The target was a DUF1436 family protein, with the sequence: MDMQKFAPHAIVYSNDRFYKISSQAVALIIIGDPDGVRLFLPPDESDEVLGRAVRQALAASKAVPREYVSQLINSGELKRKGEEENSLMMKKFGYANKRTLYKSMKFCSVSVISEGIEFQPTHRKGLSGYTVRTDLDLIPVIVPDTASDMELGLALREAFARCT

The starting design was a 63-residue minibinder: MTKEERREYYQKLIDEVKDDLEKRNFSLELDDSLIFTLKVKGIPSENIVESIEDFHKFIKEYR

All structures and effects on binding reported here were computed, not measured in an experiment.

The first trial put lysine in place of binder Ile48, a loop residue whose backbone was hydrogen-bonded to that of target Ile30. The variant ranked lower than the starting design, which remained the parent sequence. Its position on the target could not be modelled reliably. Because lysine can make the same backbone bond, that contact did not explain the result.

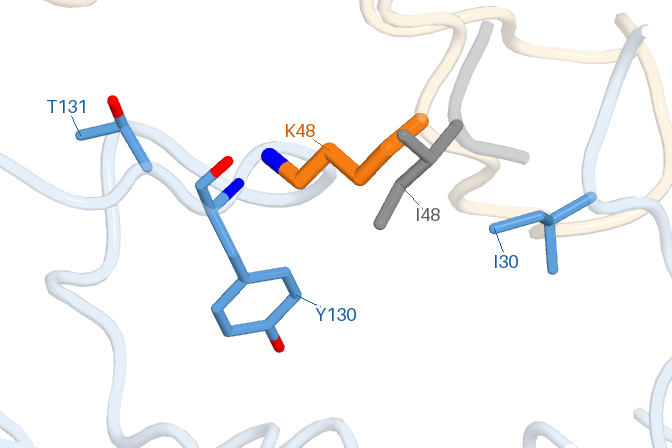
Lysine (orange) in place of binder Ile48 (gray), overlaid on the parent pose, with target Ile30, Tyr130 and Thr131 (blue). Only one of the repeated predictions is pictured each time, with dashes for its possible hydrogen bonds; the description keeps to bonds found in a majority of the models.

The second trial altered the binder's second helix, with valine in place of Phe55 and aspartate in place of Glu61. Phe55 had packed against target Leu28, Ile29 and Ile73, and Glu61 had formed a salt bridge with target Arg66. The pair was predicted to weaken binding and was dropped. No dependable complex emerged. Both new side chains were shorter and may have fallen short of their partners, although their effects were not separated.

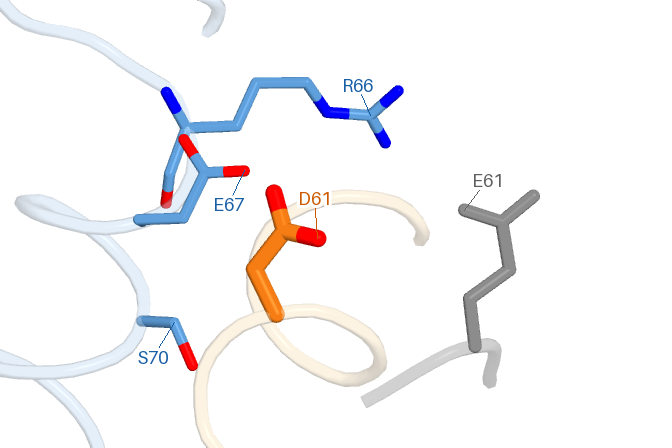
Aspartate in place of binder Glu61, overlaid on the parent pose, with target Arg66, Glu67 and Ser70.

In the third trial, the binder's long loop received leucine in place of Pro44 and valine in place of Glu46. The proline had rested on target Tyr102 and Ser128, while the glutamate had lain against target Phe107 and Tyr130, with hydrogen bonds to Gln24 and the Tyr130 backbone. This variant ranked lower than the parent sequence, and its binding mode was uncertain. Losing proline may have loosened the loop, and valine may have been too short to cover the two aromatic rings.

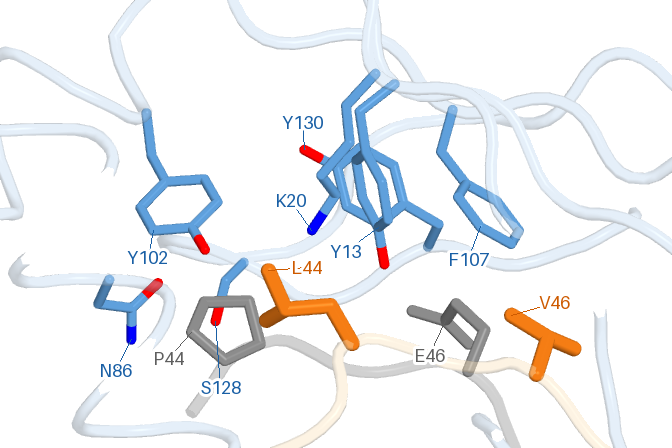
Leucine in place of binder Pro44 and valine in place of Glu46, with target Tyr102, Phe107, Ser128 and Tyr130.

The fourth trial combined aspartate in place of binder Asn25 with leucine in place of Lys39. Asn25, in a loop, had touched target Lys79, and Lys39, in the second strand, had hydrogen-bonded to the backbone of target Ser128. Together the mutations were expected to reduce affinity, and neither was kept. The new contacts could not be assigned, but leucine's lack of a side-chain hydrogen-bond donor was one possible cause.

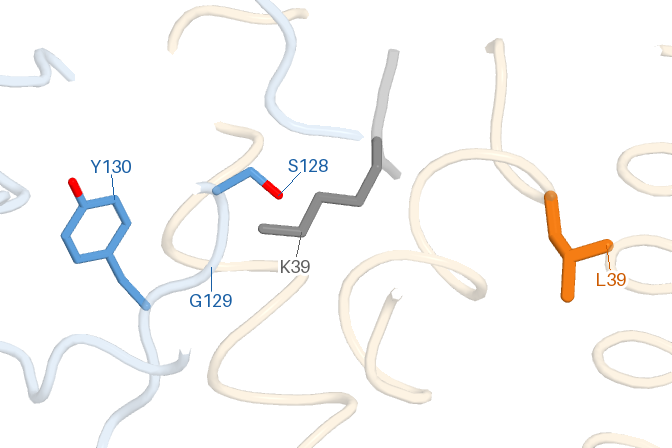
Leucine in place of binder Lys39, overlaid on the parent pose, with target Ser128, Gly129 and Tyr130.

The fifth trial introduced leucine in place of Ile43 and isoleucine in place of Val49 in the binder's long loop. Ile43 had sat against Gly82 and Glu83 on a target helix, and Val49 against target Ile29. Binding was predicted to weaken, so the parent sequence stood. The variant had no well-defined placement. Since both mutations preserved hydrophobicity, side-chain shape probably mattered at one or both sites.

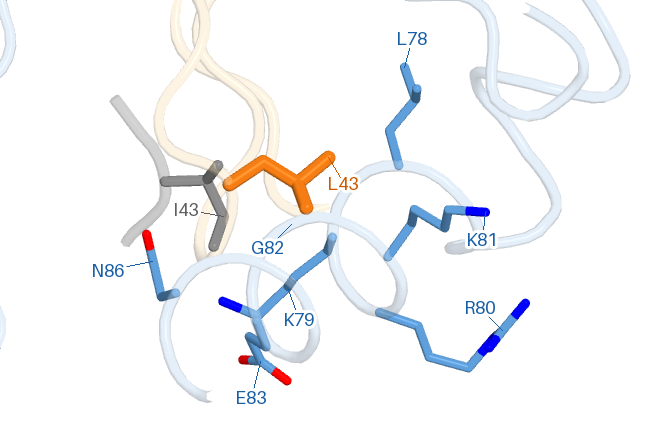
Leucine in place of binder Ile43, overlaid on the parent pose, with target Lys79, Gly82, Glu83 and Asn86.

The sixth trial tested aspartate in place of binder Gly42, a loop residue whose backbone had hydrogen-bonded to target Lys98. The variant ranked far higher and became the parent sequence. Asp42 formed a salt bridge with target Lys79, a contact that glycine could not offer. This pairing apparently outweighed both the nearby negative charge of target Glu83 and the loss of packing between binder Phe55 and target Ile29.

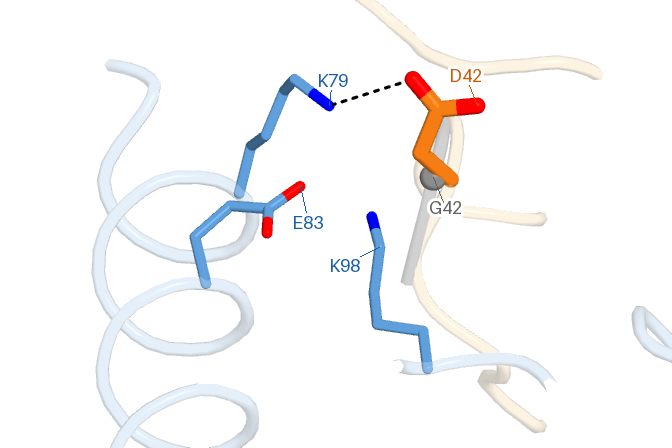
Aspartate in place of binder Gly42, with target Lys79, Glu83 and Lys98.

The seventh trial paired valine in place of binder Pro44 with glycine in place of Glu61. In the new parent sequence, Pro44 lay against target Tyr102, whereas Glu61 had no persistent partner on the target. The pair was expected to reduce affinity sharply and was discarded. No reliable bound structure was obtained. Either mutation could have added backbone flexibility, one in the loop and the other in the second helix.

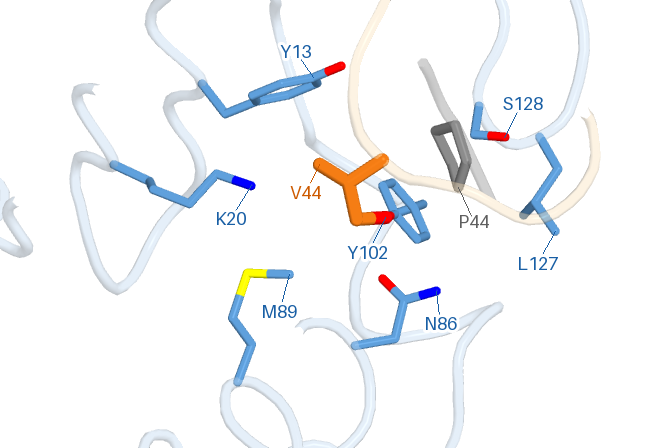
Valine in place of binder Pro44, with target Tyr13, Tyr102, Leu127 and Ser128.

In the eighth trial, the binder carried methionine in place of Lys41 and lysine in place of Asp42. Both original loop residues had engaged target Lys79, the first through a backbone hydrogen bond and the second through its salt bridge. The variant ranked far lower than the parent sequence and could not be placed with confidence. Charge reversal beside target Lys79 was a plausible cause, though the methionine may also have contributed.

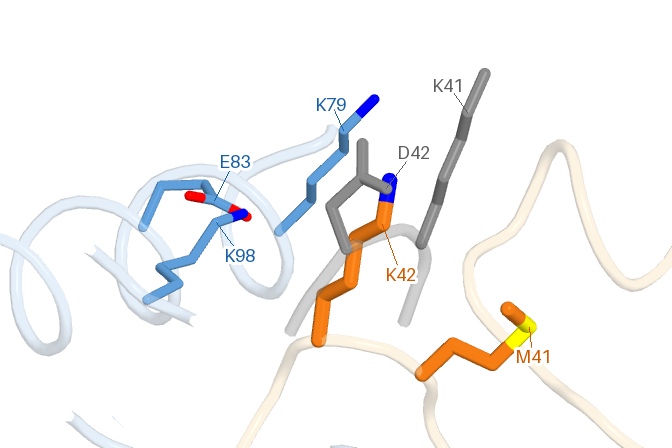
Lysine in place of binder Asp42 and methionine in place of Lys41, with target Lys79, Glu83 and Lys98.

The ninth trial put tyrosine in place of binder Glu46 and asparagine in place of Tyr62. Glu46 had contacted target Gln24, Phe107 and Tyr130, and Tyr62, at the end of the second helix, had leaned on target Ser70. The combination was predicted to strengthen binding, and both mutations were carried forward. Tyr46 kept those three contacts and also reached target Ser109, Asn62 hydrogen-bonded to target Ser70, and binder Phe55 regained target Ile29. An aromatic ring plausibly suited the aromatic patch, and an amide the serine hydroxyl, but neither could be credited alone.

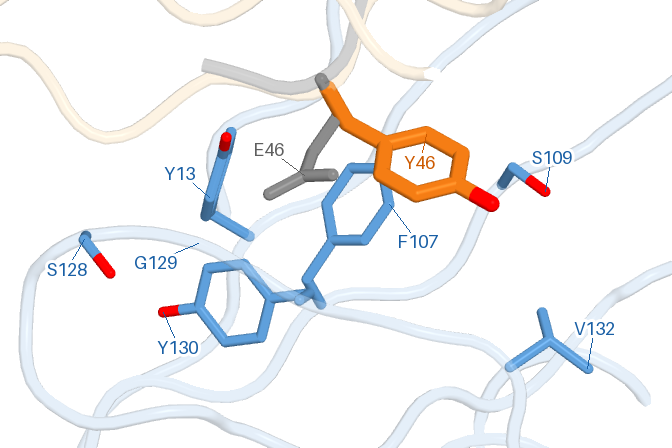
Tyrosine in place of binder Glu46, with target Phe107, Ser109 and Tyr130.

The tenth trial used serine in place of binder Glu50 and glutamine in place of Phe58. In the loop, Glu50 had touched target Ile30 and shared a backbone hydrogen bond with target Leu28. From the second helix, Phe58 had covered target Leu28, Arg66, Val69 and Ser70. A large loss of affinity was predicted, and the parent sequence was retained. Ser50 hydrogen-bonded to the backbones of target Ala27 and Leu28, while Gln58 still touched Leu28 and bonded to target Ser70 and the Arg66 backbone. The added polar contacts apparently did not repay the lost packing, which included that of binder Phe55 on target Ile29.

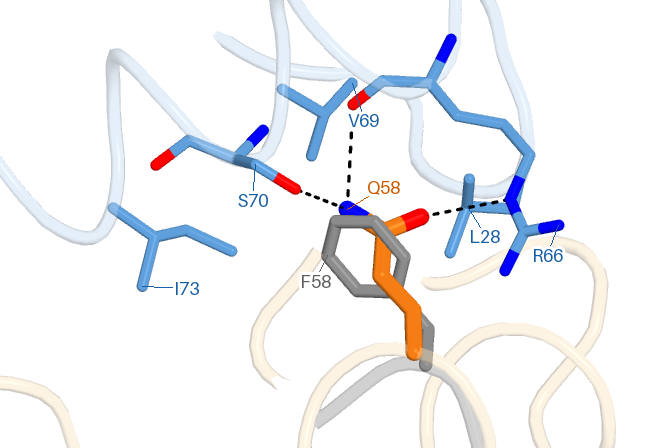
Glutamine in place of binder Phe58, with target Leu28, Arg66, Val69 and Ser70.

The eleventh trial gave the binder loop glutamate in place of Ile43 and lysine in place of Asn47. Ile43 had met target Gly82 and Glu83, and Asn47 had touched target Ile31 while hydrogen-bonding to the Gly32 backbone. The variant ranked far lower and was set aside, its bound arrangement unresolved. Glutamate may have been repelled by target Glu83, and lysine may have been too long to reproduce the asparagine's hydrogen bond.

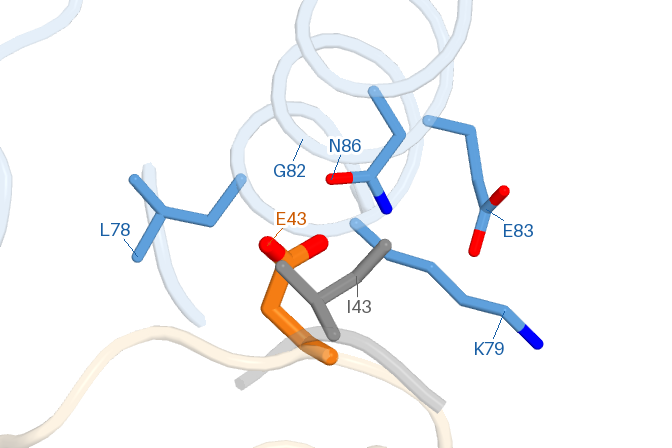
Glutamate in place of binder Ile43, with target Lys79, Gly82 and Glu83.

The twelfth trial examined tryptophan in place of binder Ile43, the residue facing target Gly82 and Glu83. On its own, this mutation was predicted to weaken binding greatly, and it was not kept. Trp43 packed against target Gly82 and Asn86, but binder Leu38, Val40 and Lys41 lost their respective contacts with target Ile29, Leu78 and Lys79. The bulky ring probably pushed neighboring parts of the binder away from the target.

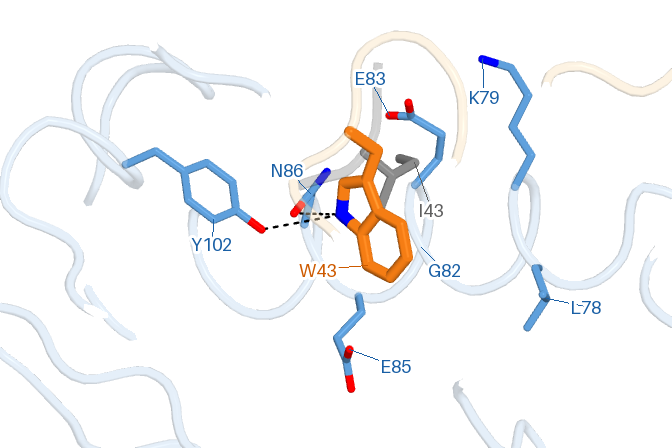
Tryptophan in place of binder Ile43, with target Leu78, Lys79, Gly82, Glu83 and Asn86.

The thirteenth trial involved two binder loops, with proline in place of Ser33 and tyrosine in place of Ser45. Ser33 had hydrogen-bonded to the backbone of target Val132, whereas Ser45 had only grazed target Tyr13. The result ranked far lower than the parent sequence. Pro33 touched target Thr134 and Tyr45 bonded to target Glu85, but the Val132 bond disappeared, as did that between the binder Tyr46 backbone and target Gln24. The lost bonds may have positioned the loops in a way the new contacts could not.

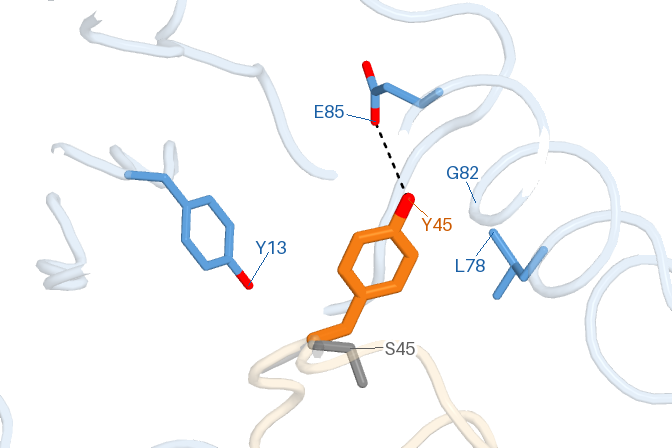
Tyrosine in place of binder Ser45, with target Tyr13, Leu78, Gly82 and Glu85.

The fourteenth trial put aspartate in place of binder Asn62, which had hydrogen-bonded to target Ser70. Predicted affinity was essentially unchanged, and the parent sequence kept its asparagine. Asp62 bonded to both Ser70 and Asn74 of the target. The additional bond may have been offset by the cost of drawing a charged group away from water.

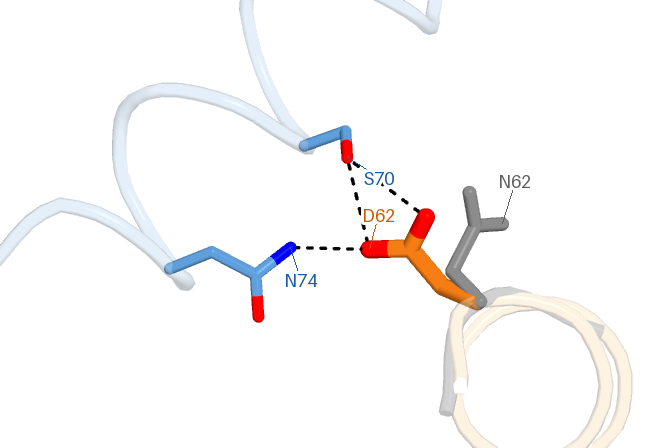
Aspartate in place of binder Asn62, with target Ser70 and Asn74.

The fifteenth trial tested aspartate in place of binder Val49, the loop residue resting on target Ile29. The mutation was expected to reduce affinity substantially and was rejected. Although no trustworthy complex was obtained, a charged carboxylate was probably a poor partner for the hydrophobic isoleucine.

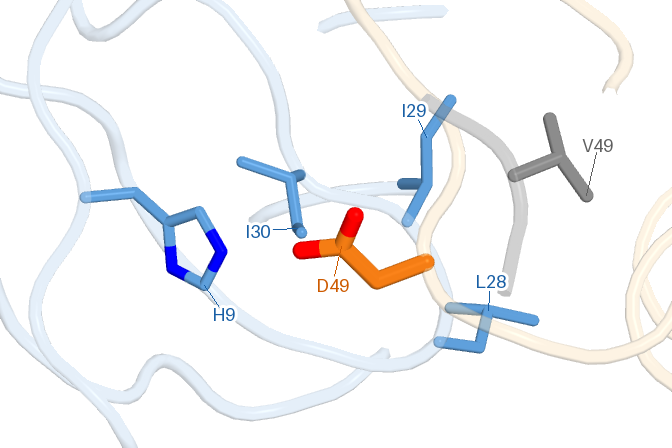
Aspartate in place of binder Val49, overlaid on the parent pose, with target Leu28, Ile29 and Ile30.

The sixteenth trial combined lysine in place of binder Ile48 with glutamine in place of Asn62. Ile48 had made both packing and backbone contacts with target Ile30, and Asn62 had bonded to target Ser70. The pair was expected to enhance affinity, and both mutations were kept. Lys48 preserved the backbone bond without the packing, while Gln62 hydrogen-bonded to target Ser70 and Asn74. Elsewhere, binder Asp32 gained a salt bridge with target Arg133, while packing was lost between binder Arg24 and target Asn74, and between binder Phe55 and Ile59 and target Ile73. Glutamine may have helped by reaching both partners without aspartate's charge, but its effect was not isolated. The contacts did not explain why Lys48 ranked lower alone in the starting design yet was accommodated here.

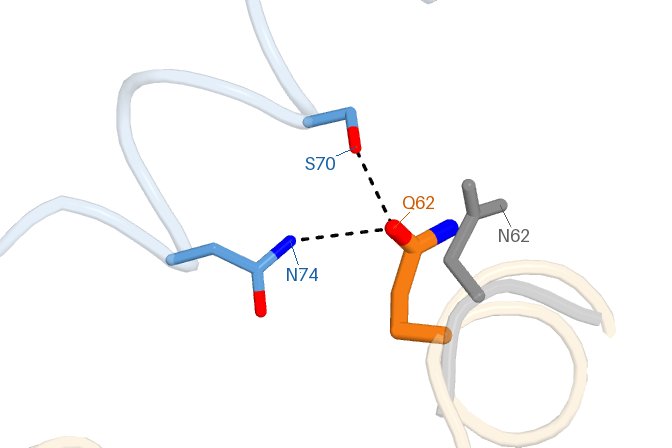
Glutamine in place of binder Asn62, with target Ser70 and Asn74.

This variant was the best overall and ranked far higher than the starting design: MTKEERREYYQKLIDEVKDDLEKRNFSLELDDSLIFTLKVKDIPSYNKVESIEDFHKFIKEQR

It carried aspartate in place of Gly42, tyrosine in place of Glu46, lysine in place of Ile48 and glutamine in place of Tyr62, and its interface was modelled with confidence.

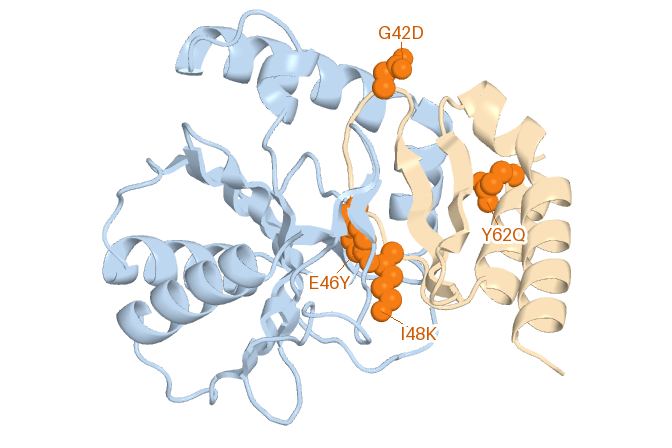
The final complex, with the target in pale blue, the binder in pale orange and the side chains that differ from the starting design as orange spheres.

Overall, the predictions favored a closely fitted binder loop with an acidic residue at position 42 facing target Lys79, the only gain traced to a single mutation. They also favored isoleucine at 43 against target Gly82, proline at 44 against target Tyr102, asparagine at 47 beside target Ile31 and Gly32, and valine at 49 against target Ile29, with the backbone at 48 and 50 bonded to target Ile30 and Leu28. On evidence from paired mutations, the preferred binder had tyrosine at 46 over target Phe107 and Tyr130, phenylalanines at 55 and 58 over the hydrophobic surface around target Leu28, and a hydrogen-bonding side chain at 62 near target Ser70 and Asn74. The predictions disfavored bulk at binder position 43 and negative charge at 49, along with variants that put a positive charge at 42 or a negative one at 43, replaced Pro44 or either phenylalanine, or gave up the loop hydrogen bonds to target Gln24 and Val132.